# Side-chain swaps in a minibinder for a ubiquitin-like domain-containing protein

The target, a ubiquitin-like domain-containing protein from Patella caerulea (possibly one domain of it): MGYVEEKDMINLTILYDEINIRVSRNQTIREVEAIIQEEYRRRYHISDVDDYIYNIYSKKQNRRIYDSFNNNNKDLPLSFYGIENGDEVEWWSH

The starting 84-residue minibinder: SNKNVDLAKLPNDPNDPGVIVLRIKISKLELDATVVEILDDGKAAILRMVKSGKEYILERKGDKLVLRDKAEPDPTKTSEVVLV

Co-folded model of the target and the binder:
């Protein structure tokens, strides 16, 4: 589960905090969420981030592509949600 | 505005403490907390996060509010927050 190929790697920007991460398009929302949560913990010195990250808005697609109340499948890959190399997303608590 | 927020007047029902929930924003993250205690004549407050139960200290620094983990020994590890 940890092996990824370079051809599948994408650069993803988390908007407004300018968090830039390199992840696999085949990683799940849950896996990428964990990476983003750790960056927030490190940056903001709080441990409570885990409980409030629910929604993803894609700038390119101009819509909320993931919503914990309506389509909550964190075990699907980023590619399922149309996330591509160079994409910018807003990752929202609740 | 958070520059005018008086910490001594944070929502805290003395007859039912811990019932009134504050929403705290750090960047775009929102956290729910209750007021445990008002400190230093209204210059700080101990907050308890609703989901984790962990305690944080909310302090006024000039025009800003900052939040730090109560258990963190380095007091400079703070984040600027906004009460919503």
């Amino acid at each position: 589960m940890g092996y990824v190929e370079e051809k599948d790697m994408i650069n993803l920007t988390i908007l407004y905090d300018e968090i830039n991460i390199r992840v696999s398009r085949n990683q799940t929302i849950r896996e990428v969420e964990a990476i983003i949560q750790e960056e927030y913990r490190r940056r903001y010195h709080i441990s409570d981030v885990d409980d409030y990250i629910y929604n993803i808005y894609s700038k390119k697609q101009n819509r909320r592509i993931y919503d914990s109340f309506n389509n909550n499948n964190k075990d699907l890959p980023l590619s399922f949600y149309g996330i591509e190399n160079g994409d910018e997303v807003e990752w929202w608590s609740h | 505005s958070n520059k005018n927020v008086d910490l001594a007047k944070l929502p805290n029902d003395p007859n039912d403490p811990g019932v009134i929930v504050l929403r705290i924003k750090i960047s775009k993250l929102e956290l729910d907390a209750t007021v445990v205690e008002i400190l230093d004549d209204g210059k700080a407050a101990i907050l308890r996060m609703v989901k984790s139960g962990k305690e944080y200290i909310l302090e006024r620094k000039g025009d800003k509010l900052v939040l730090r983990d109560k258990a963190e020994p380095d007091p400079t590890k703070t984040s600027e927050v906004v009460l919503v």

The target's site combines aromatic and aliphatic residues (Y40, Y44, I46, Y52, W92) with polar ones (D17, S47, D48, D51, S93, H94). The binder meets it mainly through a loop spanning I26 to L31 and a stretch from M49 to Y56.

All structures and outcomes here are computed predictions, untested by experiment. Each trial modifies the incumbent, the best design so far, and only improvements carry forward.

## Trial 1: L67K

Binder L67, on a strand, grazes target I46. Does L67K strengthen or weaken the complex?

Prediction: Weakens it. The variant has no reliable placement on the target. A charge may disturb the hydrophobic packing that leucine supplies.

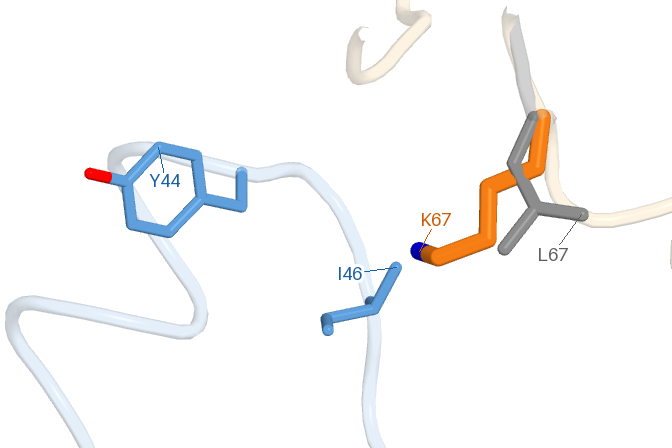
L67K overlaid on the earlier pose near target Y44 and I46, with the old side chain gray, the new orange and target residues blue. Only one of the repeated predictions is pictured each time, with dashes for its possible hydrogen bonds; some don't hold up in repeat predictions, and the text doesn't count them.

## Trial 2: E30I

Binder loop residue E30 hydrogen-bonds to target H94 and, through its backbone, S93. Is E30I affinity-enhancing, affinity-reducing or neutral?

Prediction: About neutral, so the incumbent stays. I30 only brushes target Y52, S93 and H94, suggesting that glutamate's bonds bring little net benefit.

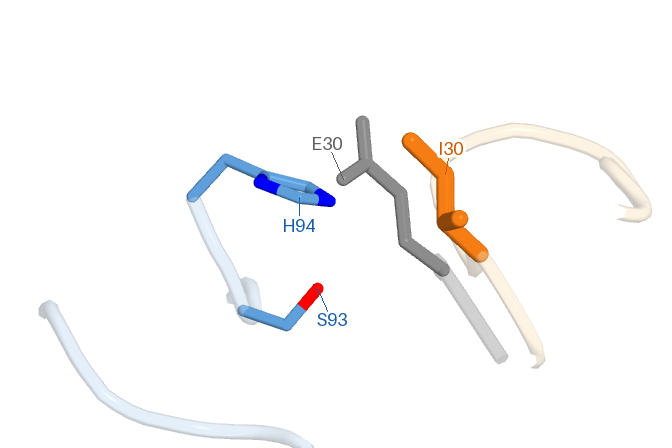
E30I beside target S93 and H94.

## Trial 3: I26K

Binder loop residue I26 rests against target Y44 and I46. Would the binder bind better or worse after I26K?

Prediction: Much better, making this the incumbent. K26 forms a backbone-to-backbone hydrogen bond with target D17. Binder I24 takes over against target Y44 and I46, and binder L31 also reaches I46, although binder S79 loses its bond to Y44. The gain probably reflects a rearranged loop, since no salt bridge appears.

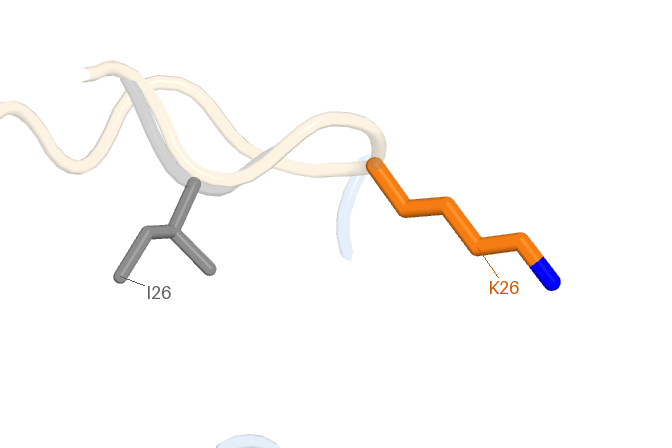
I26K, with the old binder overlaid on the new pose.

## Trial 4: D32L

Binder loop residue D32 hydrogen-bonds to target H94. What does D32L do to binding?

Prediction: It impairs binding. L32 merely skims target D51. Binder L29 gains contact with target Y52 while binder K51 loses it, and the backbone bonds from binder K26 and E30 to target D17 and S93 disappear. Aspartate may help hold the loop's shape.

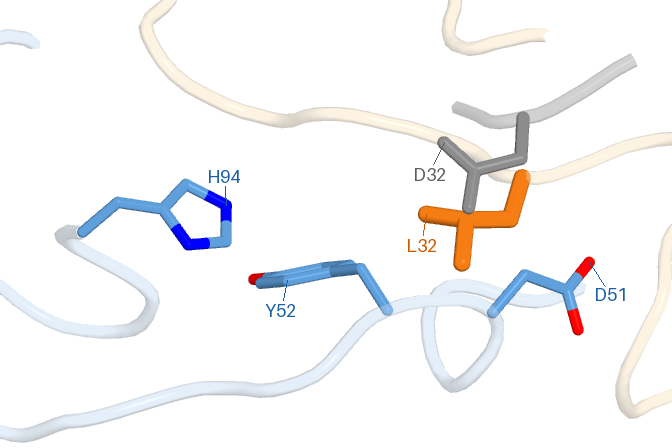
D32L with target D51, Y52 and H94.

## Trial 5: K28A and E30I

In the binder's loop, K28 lies against target Y16 and W92, while E30 bonds to target S93 and H94. Do K28A and E30I together strengthen or weaken the complex?

Prediction: They strengthen it, and both join the incumbent. A28 and I30 each touch target W92 and bond to S93 through their backbones. I30 also contacts target H94, and binder S79 regains its bond to target Y44. A small residue may let the loop settle closer, but K28A is never tested alone, and E30I was neutral in an earlier design, so neither swap earns sole credit.

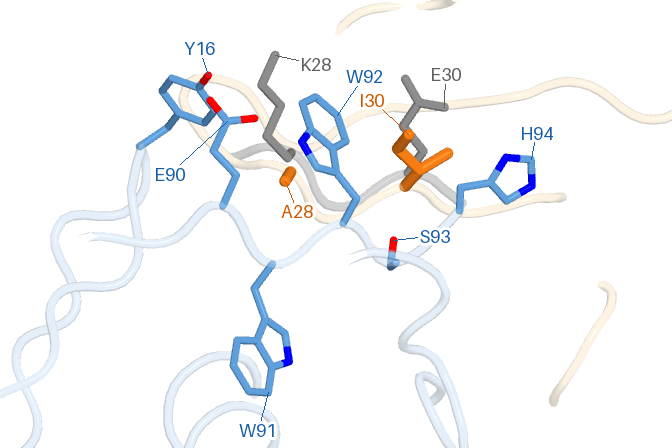
K28A and E30I near target Y16, W92, S93 and H94.

## Trial 6: E72D

Binder loop residue E72 has no lasting contact with the target. Is E72D affinity-enhancing, affinity-reducing or neutral?

Prediction: Roughly neutral, and the swap is dropped. D72 makes no persistent contact either, so shortening the side chain while keeping its charge plausibly matters little.

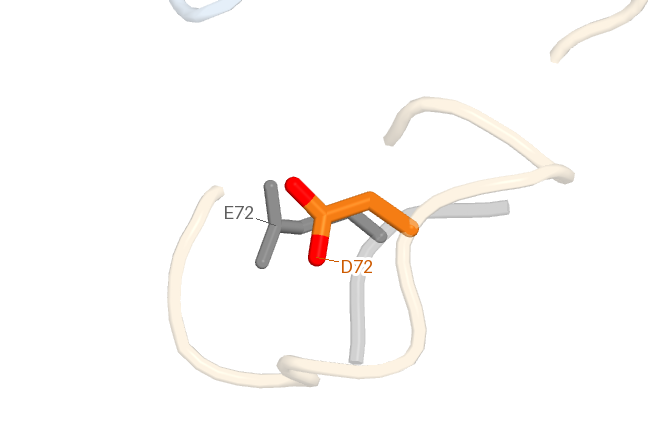
E72D, with no target residue near enough to draw.

## Trial 7: K26E and L31K

In the binder's loop, K26 shares a backbone bond with target D17, and L31 leans on target I46. Would binding be better or worse after K26E and L31K?

Prediction: Much worse, with no dependable bound arrangement. Glutamate might repel target D17, or lysine might bury a charge against I46. This pair of swaps cannot distinguish the two.

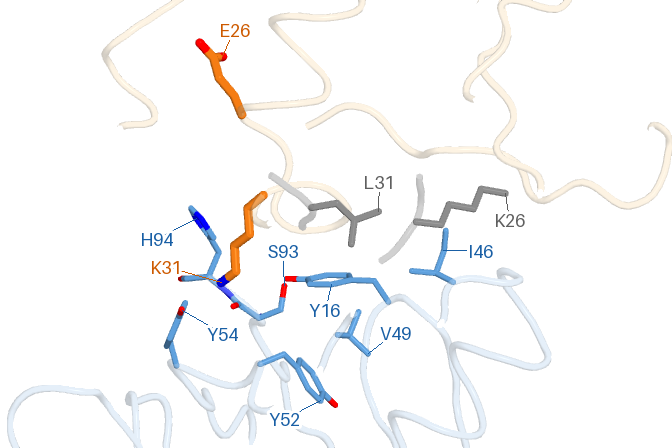
K26E and L31K overlaid on the earlier pose, near target Y16, I46, V49 and Y52.

## Trial 8: I24V

Binder I24, on a strand, sits against target Y44 and I46. What does I24V do to binding?

Prediction: It leaves binding essentially unchanged, so I24 stays. V24 keeps target Y44 but loses I46, while binder A28 gains a backbone bond to target D17. A slightly smaller hydrophobic residue seems sufficient.

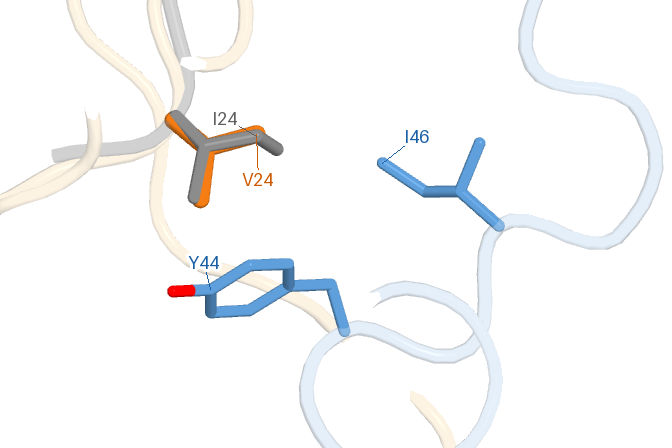
I24V beside target Y44 and I46.

## Trial 9: D32A

Binder loop residue D32 now both touches and hydrogen-bonds to target H94. Does D32A strengthen or weaken the complex?

Prediction: Weakens it greatly. A32 makes no lasting target contact, binder A28 loses its bond to target S93, and binder I30 leaves target W92. As with leucine, the losses spread along the loop, suggesting a structural role for aspartate.

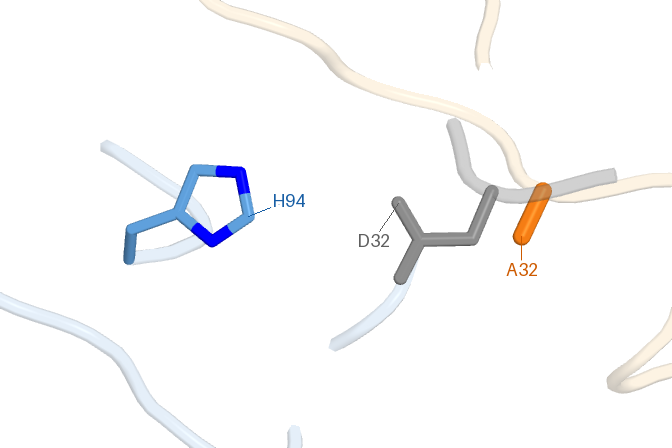
D32A beside target H94.

## Trial 10: M49L

Binder M49, on a strand, contacts target D48. Is M49L affinity-enhancing, affinity-reducing or neutral?

Prediction: Affinity-reducing. L49 still meets target D48, so the contacts do not explain the loss. Branched leucine may fit less easily than flexible methionine.

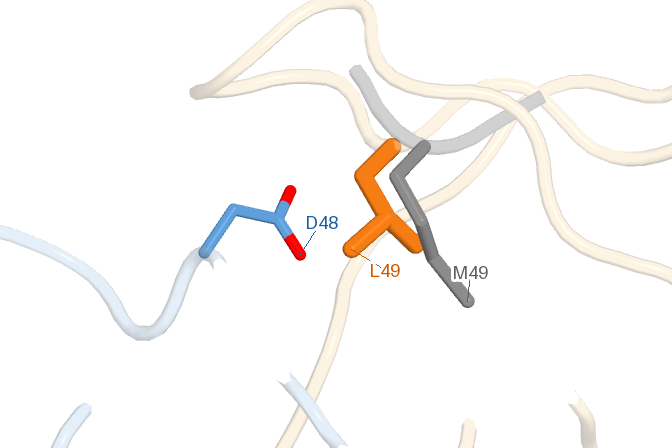
M49L beside target D48.

## Trial 11: L29R

Binder loop residue L29 nestles against target Y40 and V49. Would the binder bind better or worse after L29R?

Prediction: Far worse. R29 keeps target Y40 but trades V49 for S93, while binder L67 gains contact with target I46. Burying arginine's charge in this largely nonpolar patch is probably costly.

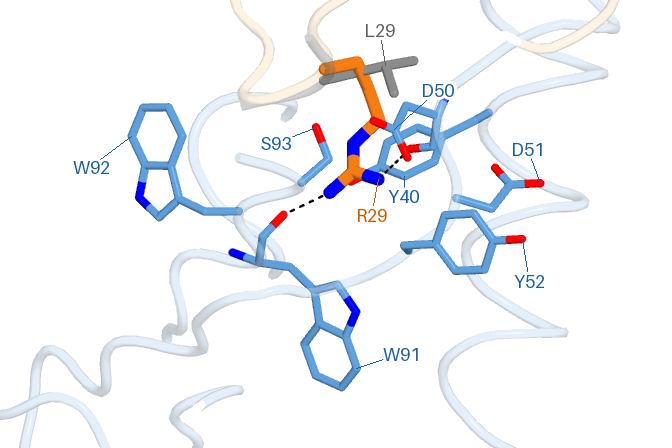
L29R among target residues including Y40, Y52, W92 and S93.

## Trial 12: L31H and K77E

On separate binder loops, L31 touches target I46 and K77 touches target H45. What do L31H and K77E do to binding?

Prediction: They severely impair it. H31 only grazes target I46, E77 still meets target H45, and binder I30 loses its backbone bond to target S93. Poorer hydrophobic packing at 31 is plausible, but the charge reversal may also contribute.

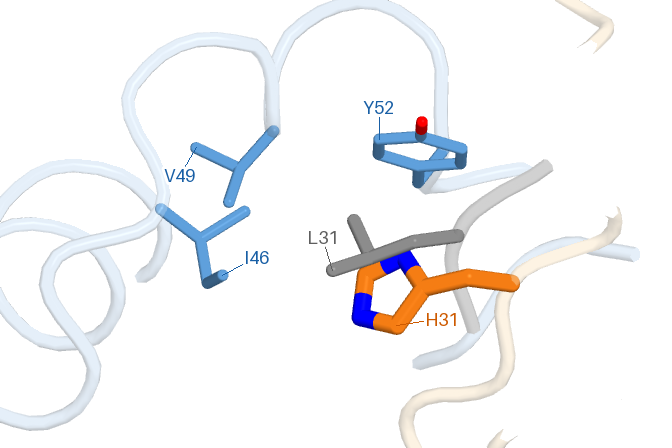
L31H with target I46, V49 and Y52.

## Trial 13: A28S

Binder loop residue A28 touches target W92 and shares a backbone bond with S93. Does A28S strengthen or weaken the complex?

Prediction: Weakens it. S28 keeps target W92 but exchanges the S93 bond for bonds to target D17 and the L15 backbone. These may not repay the lost pairing and the cost of stripping water from a hydroxyl.

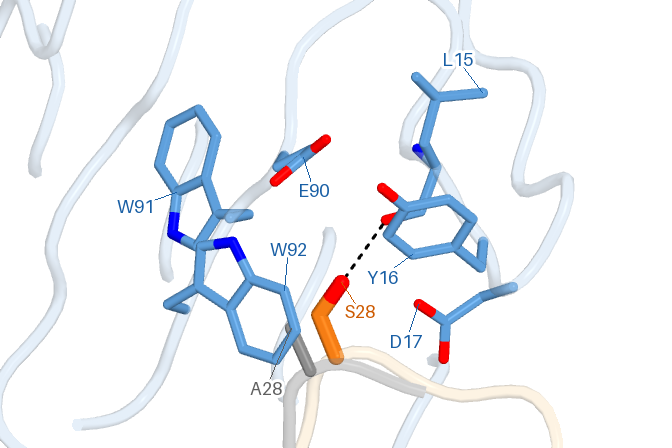
A28S near target L15, D17 and W92.

## Trial 14: L67A

Binder strand residue L67 makes only glancing contact with target I46. Is L67A affinity-enhancing, affinity-reducing or neutral?

Prediction: Strongly affinity-reducing. A67 has no stable target contact, and binder A28 and D32 lose their bonds to target S93 and H94. Together with L67K, this suggests that leucine's hydrophobic bulk supports the binder behind the interface.

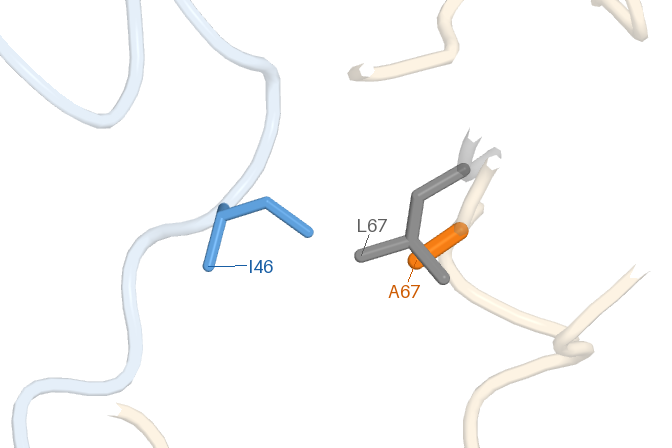
L67A near target I46.

## Trial 15: S27A

Binder loop residue S27 hydrogen-bonds to target D17 and rests against Y44. Would binding be better or worse after S27A?

Prediction: Much worse, and the binder's placement becomes uncertain. The swap removes only a hydroxyl, so the bond to target D17 is probably an anchor.

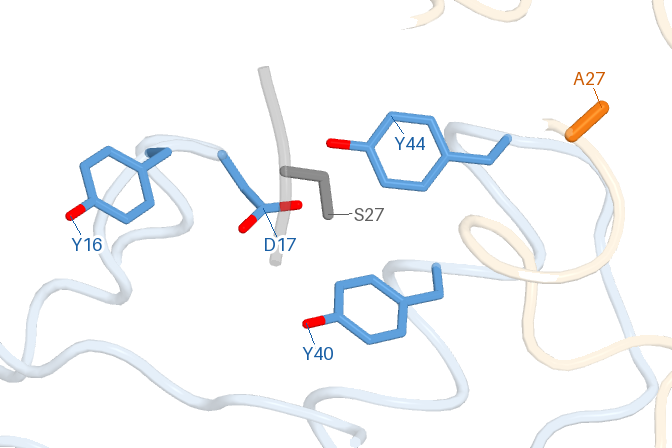
S27A overlaid on the earlier pose, with target Y16, D17, Y40 and Y44.

## Trial 16: S27Y and Y56W

Binder S27 engages target D17 and Y44. Binder Y56, on a strand, lies against target I46 and D48 and hydrogen-bonds to D48 and the S47 backbone. What do S27Y and Y56W do to binding?

Prediction: They impair it greatly, and no convincing complex emerges. Tyrosine may crowd serine's space, while tryptophan lacks the hydroxyl of Y56. Either or both could be responsible.

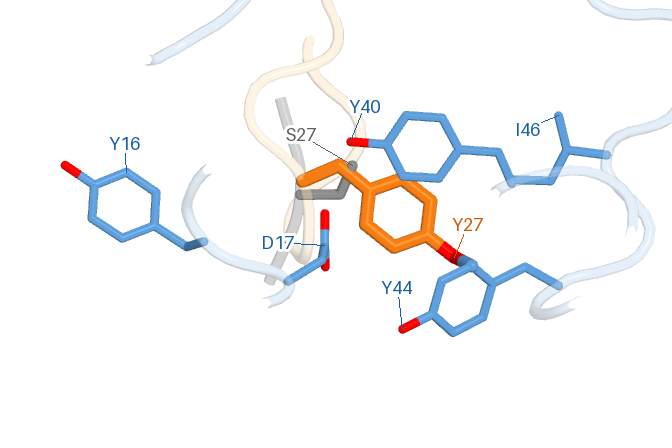
S27Y with target Y16, D17, Y40, Y44 and I46.

## Trial 17: A33P

Binder loop residue A33 makes no sustained target contact. Does A33P strengthen or weaken the complex?

Prediction: Strengthens it, giving a new incumbent. P33 makes no sustained contact either. Binder L29 gains target I46, while binder D32 and K54 lose their bonds to target H94 and S47. Contacts alone do not explain the gain, but proline may stiffen the loop in a favorable shape.

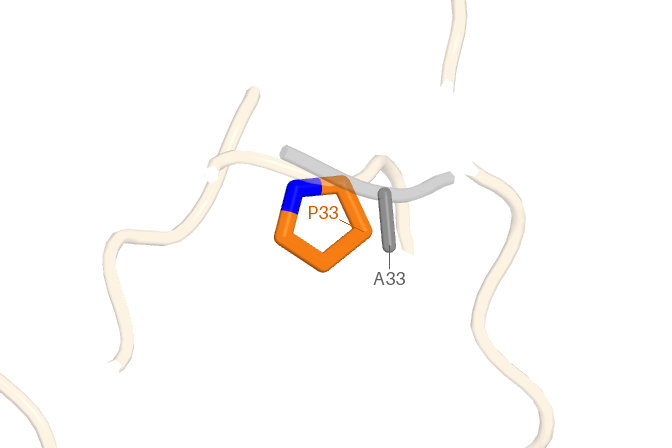
A33P, with no target residue near enough to draw.

## The resulting design

The best design carries I26K, K28A, E30I and A33P and is predicted to bind far better than the start: SNKNVDLAKLPNDPNDPGVIVLRIKKSALILDPTVVEILDDGKAAILRMVKSGKEYILERKGDKLVLRDKAEPDPTKTSEVVLV

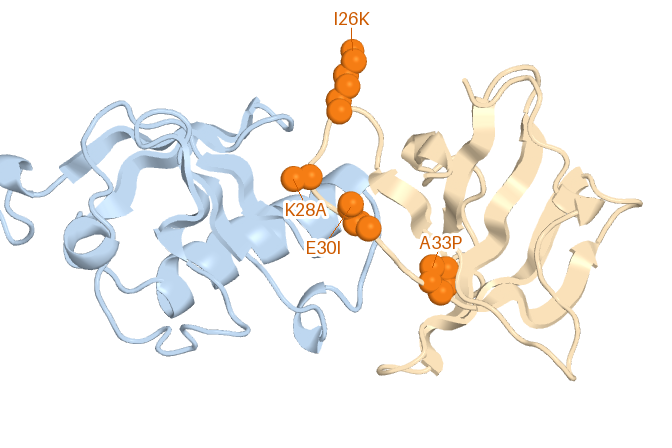
The final complex, with the target pale blue, the binder pale orange and changed side chains as orange spheres.

## What this target wants

The predictions favor a binder loop whose backbone bonds to target D17 and S93. Along it, they favor lysine over isoleucine at 26, a small hydroxyl at 27 for target D17, and alanine at 28 paired with isoleucine at 30 against target W92. Leucines at 29 and 31 cover the target's patch of Y40, I46, V49 and Y52.

Nearby, binder position 24 accepts isoleucine or valine, and 49 prefers methionine to leucine. Binder K51, S52 and Y56 hydrogen-bond to the target's S47 to D51 stretch, though none is tested alone. Binder D32, P33 and L67 appear to support the interface indirectly.

The predictions argue against arginine at 29, serine at 28, losing the hydroxyl at 27, nonpolar replacements at 32, and shrinking or charging 67. Polar residues at 31 also look unfavorable, though that evidence comes only from paired swaps.